Designing a minibinder against a Pseudomonas Imm30 family immunity protein

The target is an Imm30 family immunity protein from Pseudomonas, or possibly one domain of it.

Target sequence: MPSNSFVNIIDRLSEVISNRPADMAKVVDEGVFELSQLGEPSAAKFLLPLLDDGCPHHECMFSIIHAAEAAPLDAYVADLLAVYPTIVASNPEWASIVLLRVLNSDAAREIIVKALRESDKPTKDAVAYIASKINERSPEFMSKTMGVLLAART

The binder is a helical miniprotein of 63 residues.

Starting design: MTAEQRAALFKAFDQVYEEDPNADVEEVIRRAAELSGESEELARRVFYKEGGGDLKILRELRN

Predicted starting complex, target first:
Amino acid sequence: MPSNSFVNIIDRLSEVISNRPADMAKVVDEGVFELSQLGEPSAAKFLLPLLDDGCPHHECMFSIIHAAEAAPLDAYVADLLAVYPTIVASNPEWASIVLLRVLNSDAAREIIVKALRESDKPTKDAVAYIASKINERSPEFMSKTMGVLLAART
Amino acid sequence: MTAEQRAALFKAFDQVYEEDPNADVEEVIRRAAELSGESEELARRVFYKEGGGDLKILRELRN
Repeated sequence: MPSNSFVNIIDRLSEVISNRPADMAKVVDEGVFELSQLGEPSAAKFLLPLLDDGCPHHECMFSIIHAAEAAPLDAYVADLLAVYPTIVASNPEWASIVLLRVLNSDAAREIIVKALRESDKPTKDAVAYIASKINERSPEFMSKTMGVLLAART
Repeated sequence: MTAEQRAALFKAFDQVYEEDPNADVEEVIRRAAELSGESEELARRVFYKEGGGDLKILRELRN
């Protein structure tokens, strides 16, 4: 269970992303730094659901992504897959970016392909849906998405 | 770098891609540095290390 301090910071970030105050960039930057000091092993599970396709402050979304990606690679991939159906349902554009960032790393791609074979149906379906959308819009990525598409059918 | 500098560079990258969706990487970096008033060195770091380079993909996914 994450600490009360951790949960309070996550709640503040969620409110800021929703309300978009003038100083949002500063608040998000400071908040993700504070989270990094707490050492929560599952931080990505709480950070990634904050992504918001409607947020025009893309730098803030990338700050959240980078904070999530600071975890060891195996842990990050496991957390990403755990929350992926939720992200896809609400924010498919950022779901596409975070998946593609994993697929663009040979090491990360091998890890997610293996993990997806052992994932439940909703997770396999969510990954396959997004990987197919990536291929429709940017066919040059087909060599990177093929492994997860195959894994999702197992 | 400050949160404000990073925000200004991301806004600049978005503007460059809005004006020329097919701008090459060096043009994006040079133009974003001009628009934001930041150095090309900082613009390059934000482009490659902070996610600025992924904005083209994000825009493509919306279309």

The site is mostly helical. Binder helix 1 lies against target A25, D29, H58, E59 and F62. Binder helix 4 and the tail after it run from target H58 and F62, across E93, W94, I97 and R101, to R137, S138 and E140. All structures and outcomes here reflect how a prediction model sees the interface, and none was measured in a lab. Every swap is in the binder, and each variant is compared with the working design, meaning the best one up to that point.

1. K49→R leaves computed binding about where it was. Lysine at this helix 3 position only grazes target H66, and arginine does the same. Binder L61 loses its packing against target I97, at no evident cost. Trading one long, positive side chain for another at the rim seems to matter little, and the starting sequence remains the working design.

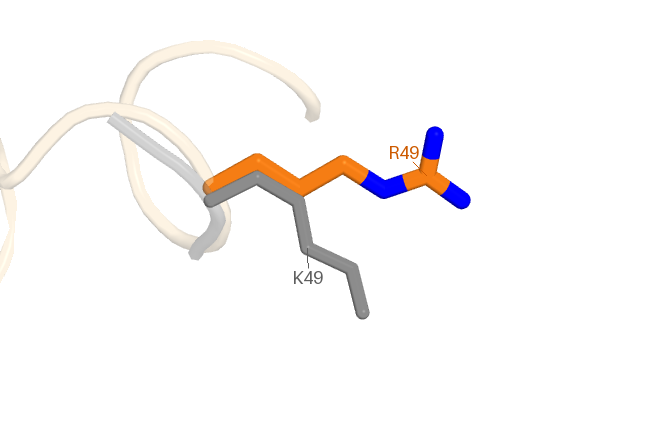
K49→R, with the old side chain in gray and the new one in orange; target residues are blue in these close-ups, but none is near enough to appear here. These views use one predicted model apiece and draw its polar contacts as dashes; some don't hold up in repeat predictions, and the text doesn't count them.

2. L58→A is expected to reduce affinity. The leucine, on helix 4, nestles among target H58, E93, W94 and I97, and with alanine the model cannot place the binder reliably. A methyl group probably leaves too much of that largely nonpolar surface uncovered. Leucine stays.

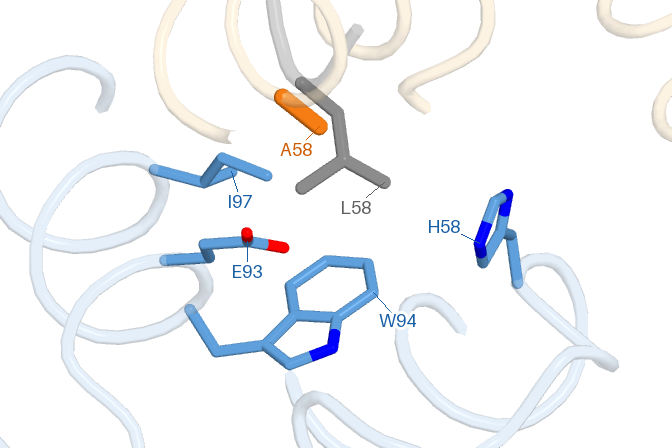
L58→A with target H58, E93, W94 and I97.

3. D54→L is predicted to stabilize the complex. The aspartate on helix 4 rests against target F62 and forms a salt bridge with target R101. Leucine gives up the bridge but packs against F62, I97 and R101, while binder L61 again slips off target I97. The likely lesson is that a nonpolar side chain suits this aromatic and aliphatic patch better than a carboxylate, which is costly to strip of water. This variant becomes the working design.

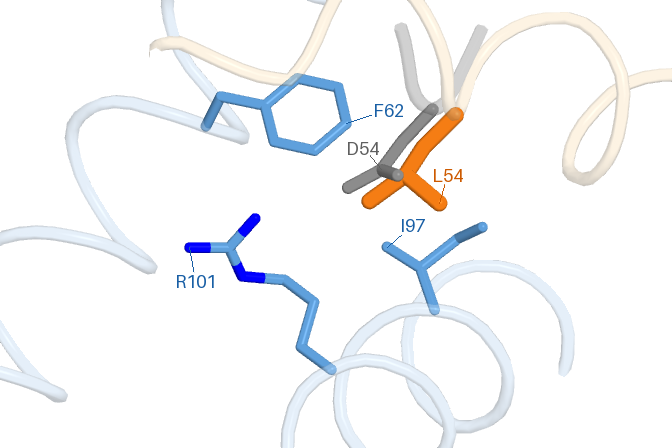
D54→L with target F62, I97 and R101.

4. With R6→K, the design is far less likely to bind, by the model. The arginine on helix 1 makes a salt bridge to target D29 and lies against target E59, whereas the lysine variant has no dependable binding mode. Lysine keeps the charge but is shorter and offers fewer hydrogen-bonding groups, which may matter in this version of the binder. The swap is dropped.

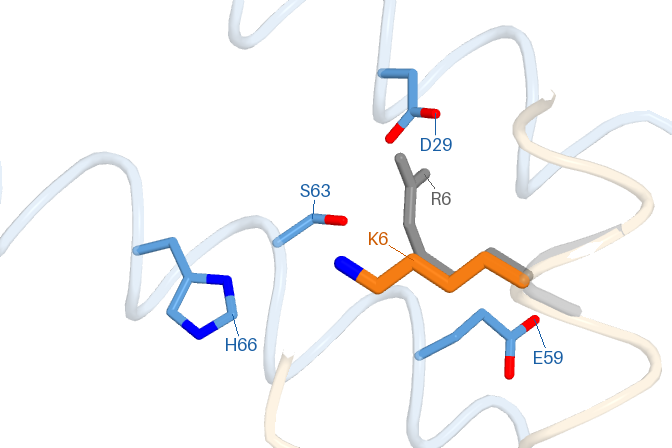
R6→K laid onto the earlier design's pose, with target D29, E59, S63 and H66.

5. Computed binding goes down sharply with L58→I. The model no longer settles on a placement, so nothing clearly replaces the leucine's packing on target H58, E93, W94 and I97. Isoleucine is just as large and greasy, but it branches next to the backbone and is less comfortable in a helix. Shape appears to count here as well as hydrophobicity, and L58 is retained.

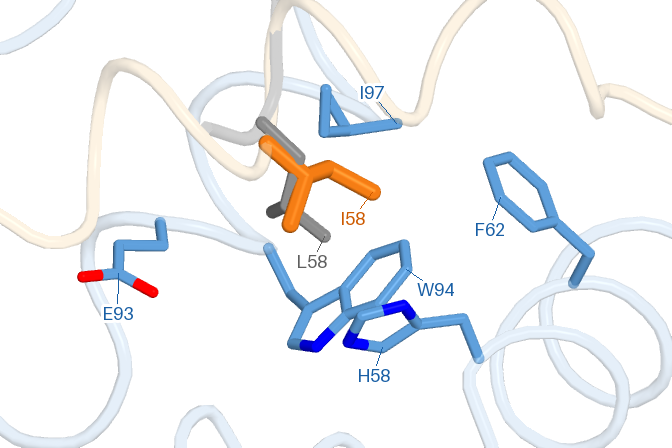
L58→I superposed on the earlier design's pose, with target H58, F62, E93, W94 and I97.

6. L61→M is predicted to destabilize the complex severely. Near the end of helix 4, the leucine sits against target S96, I134 and R137. With methionine, the binder's position becomes uncertain. A flexible, unbranched chain may fill this spot less snugly than leucine's compact fork. The working design is unchanged.

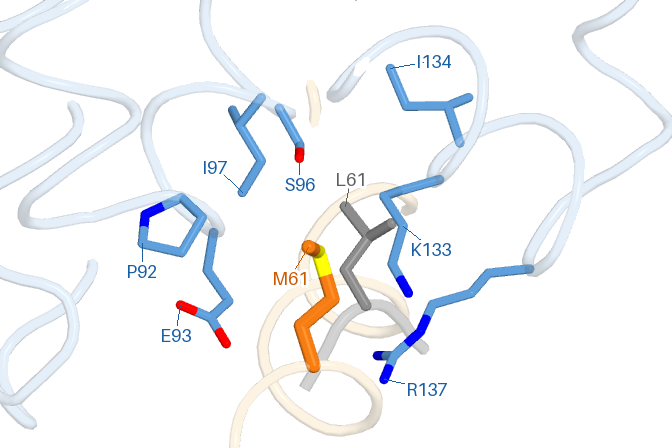
L61→M with target P92, E93, S96, I97, K133, I134 and R137.

7. L61→F makes the design less likely to bind, by the model. Phenylalanine keeps the leucine's contacts with target S96, I134 and R137, reaches I97 and L100 too, and has a backbone hydrogen bond with target K133. These contacts do not explain the decline, though the ring may be an awkward fit. Touching more of the target is no guarantee of improvement, and leucine stays.

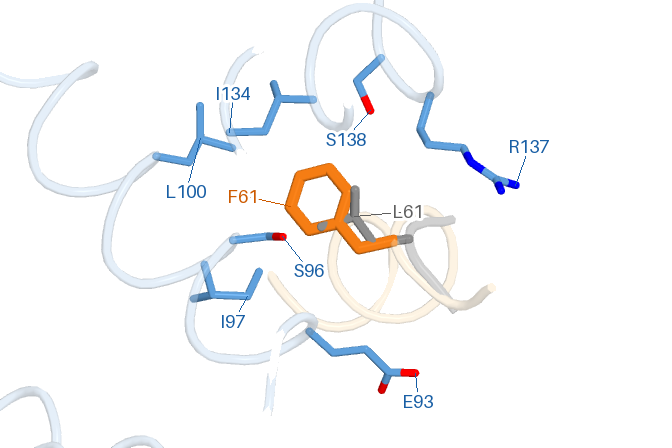
L61→F with target E93, S96, I97, L100, I134, R137 and S138.

8. D14→H is expected to reduce affinity greatly. The aspartate on helix 1 hydrogen-bonds to target H58, and the histidine variant yields no trustworthy pose. A small carboxylate is a natural partner for a histidine ring, while a second, bulkier ring probably cannot reproduce its geometry or charge. D14 is kept.

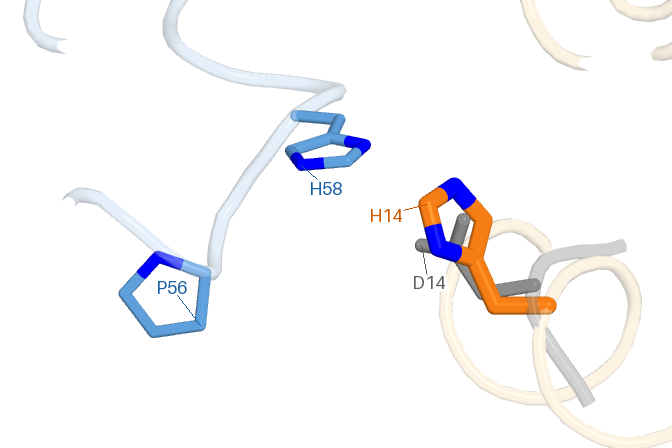
D14→H with target P56 and H58.

9. For L58→S, computed binding goes down steeply. Once more the model cannot dock the binder convincingly without the leucine that meets target H58, E93, W94 and I97. Serine is both small and polar. Together with the alanine and isoleucine results, this suggests that the pocket needs nonpolar bulk in leucine's particular shape. The variant is set aside.

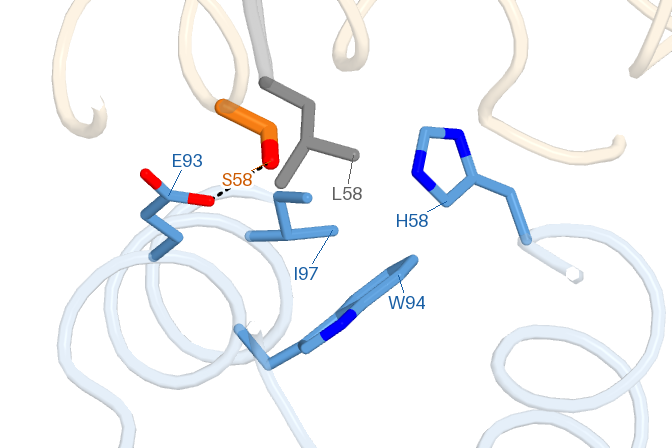
L58→S with target H58, E93, W94 and I97.

10. L61→T leaves the design much less likely to bind, by the model. The leucine's packing against target S96, I134 and R137 gives way to an unresolved binding mode. Threonine is short, partly polar and a poor helix former. Since longer and bulkier replacements also lose, a close steric match is the simplest reading, and L61 remains.

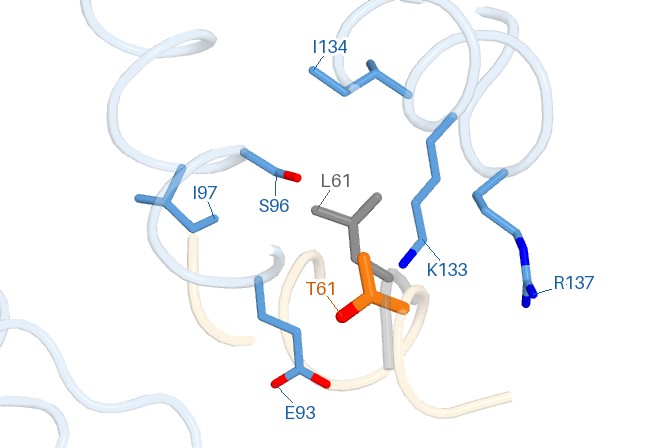
L61→T placed on the earlier design's pose, with target E93, S96, I97, K133, I134 and R137.

11. A7→L is predicted to destabilize the complex substantially. Both side chains touch target E59 from helix 1, but the surroundings shift. Binder F10 comes off target H58 and binder L54 off target F62, while binder D14 moves near the like charge of target E59. There are compensations: binder K11 meets target E59, binder E50 gains a backbone hydrogen bond with target H66, and binder E60 moves away from target E140. The extra bulk seems to wedge the binder out of its better packing, so alanine stays.

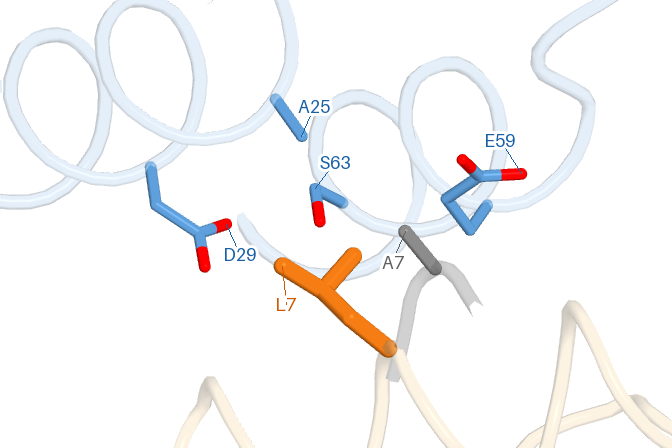
A7→L with target A25, D29, E59 and S63.

12. E60→R is expected to enhance affinity greatly. The glutamate on helix 4 hydrogen-bonds to target S138 but sits close to target E140, another negative charge. Arginine forms a salt bridge with E140 and has a backbone hydrogen bond with target R137. Turning a repulsion into an attraction is the probable source of the gain. This variant, which also carries L54, becomes the working design.

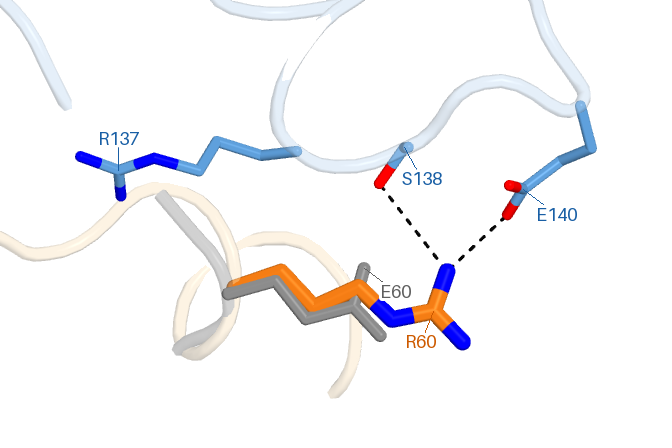
E60→R with target R137, S138 and E140.

13. Computed binding goes down a long way with K49→F. The lysine only brushes target H66, yet with phenylalanine the model finds no reliable arrangement of the two proteins. So slight a contact cannot account for the loss. As arginine was tolerated earlier, this position may prefer a flexible, charged side chain. Lysine is retained.

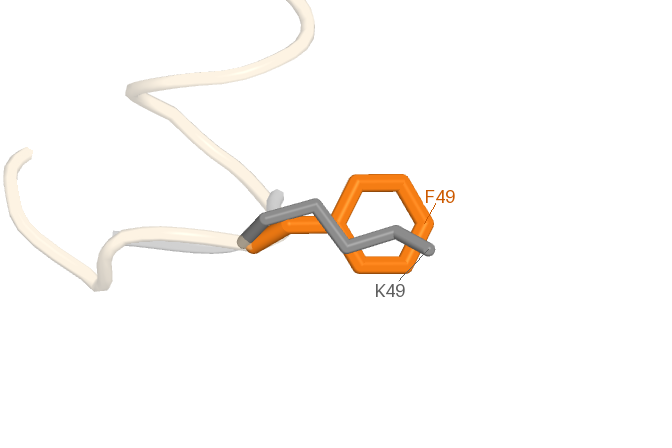
K49→F laid onto the earlier design's pose, with no target residue close enough to show.

14. K56→R is expected to reduce affinity by a wide margin. The lysine on helix 4 has no persistent contact with the target. Arginine gains a salt bridge to target E140, while binder A3, over on helix 1, loses its contact with target D29. The cause is unclear, but reaching for an acid already paired with binder R60 may tilt the binder. The swap is not carried forward.

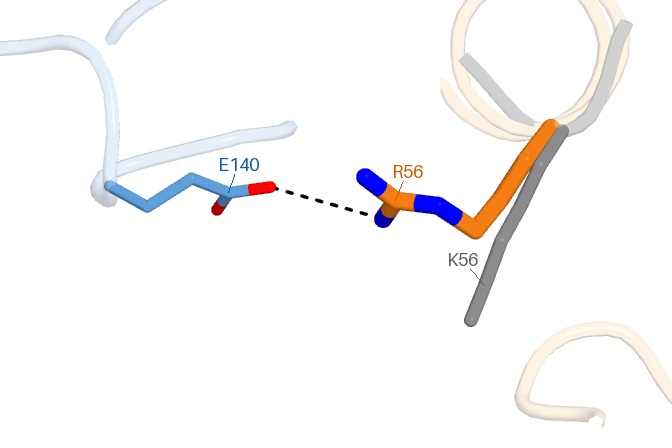
K56→R with target E140.

15. R6→K, now made with R60 in place, leaves predicted affinity essentially unchanged. Lysine loses the arginine's salt bridge to target D29, still lies against target E59, and picks up a hydrogen bond to target S63. The contrast with variant 4 suggests that the improved contact at position 60 makes the binder less dependent on that bridge. A swap's effect can depend on its background. With nothing gained, R6 stays.

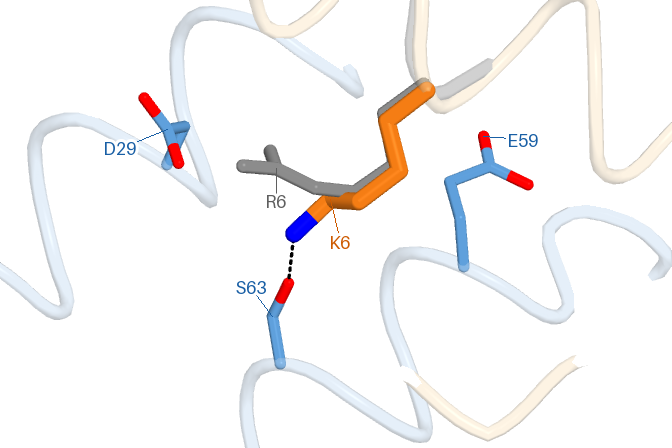
R6→K with target D29, E59 and S63.

16. With L54→M, the design is about as likely to bind as before, by the model. In the working design, leucine packs against target F62 and R101. Methionine keeps both and adds I97, and binder I57 now touches target L100. This patch appears to accept either nonpolar shape, unlike the one around binder L61. The working design keeps leucine.

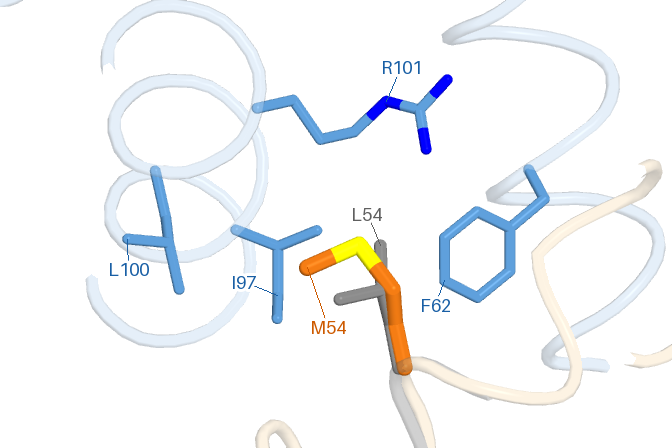
L54→M with target F62, I97, L100 and R101.

17. R60→Q is predicted to destabilize the complex. Glutamine hydrogen-bonds to target S138, as the original glutamate did, but lacks the arginine's salt bridge to target E140 and its backbone hydrogen bond with R137. Because a neutral residue falls short, arginine's advantage probably goes beyond removing a repulsion and includes the attraction itself. R60 is kept.

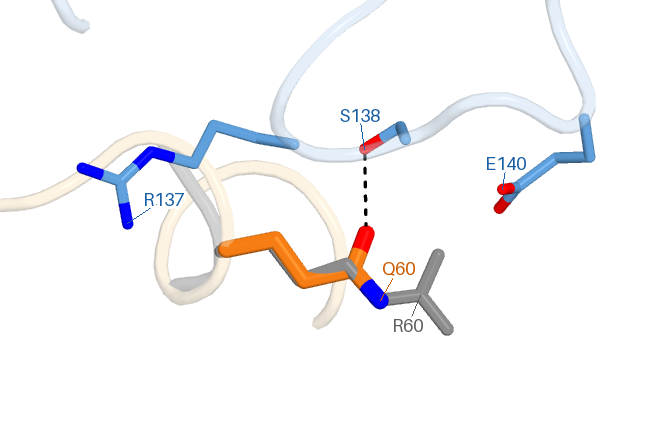
R60→Q with target R137, S138 and E140.

18. R62→I makes computed binding go down dramatically. In the tail after helix 4, the arginine lies along target E93, forms a salt bridge with it, and has a backbone hydrogen bond with target R137. Isoleucine makes no lasting contact with the target. A short hydrophobe cannot pair with the acid, so the tail likely loses its tether. The arginine stays.

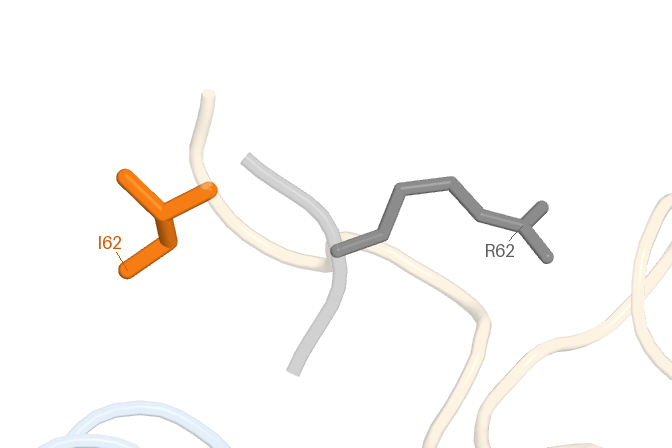
R62→I with the old binder laid onto the new pose and no target residue near enough to show.

The best design overall is variant 12, which combines D54→L and E60→R. It is predicted to bind far better than the start, and the model is confident in its interface.

Final design: MTAEQRAALFKAFDQVYEEDPNADVEEVIRRAAELSGESEELARRVFYKEGGGLLKILRRLRN

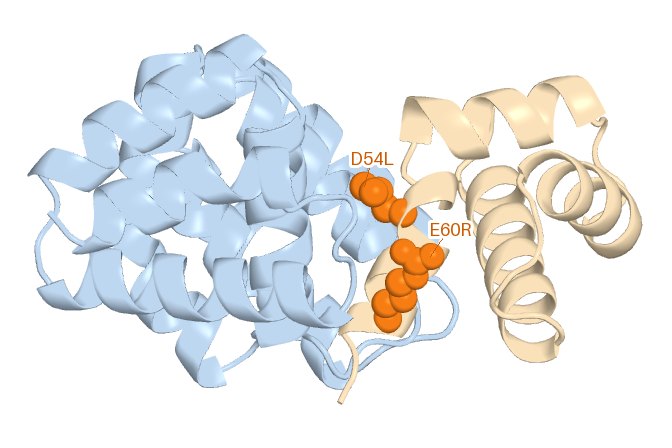
The whole final complex, with the target in pale blue, the binder in pale orange, and the changed side chains L54 and R60 as orange spheres.

So what does this target want? The predictions favor a nonpolar stripe along binder helix 4. Position 54 takes leucine or methionine against target F62 and R101. Position 58 prefers leucine against target H58, W94 and I97, as does position 61 against target S96, I134 and R137. Binder F10, L55 and I57 add packing in the modelled complex, though they were never varied.

Around that stripe, the predictions favor complementary polar partners: arginine at 60 for target E140, arginine at 62 for target E93, and aspartate at 14 for target H58. Position 6 accepts arginine or lysine near target E59 once R60 is present, with arginine the safer choice.

The changes to avoid, by the model, are reshaping binder L58 or L61, enlarging A7, putting an acid at 54 or 60, and placing phenylalanine at 49 or arginine at 56. Added contacts and conservative-looking swaps both need checking, because either can lower predicted affinity.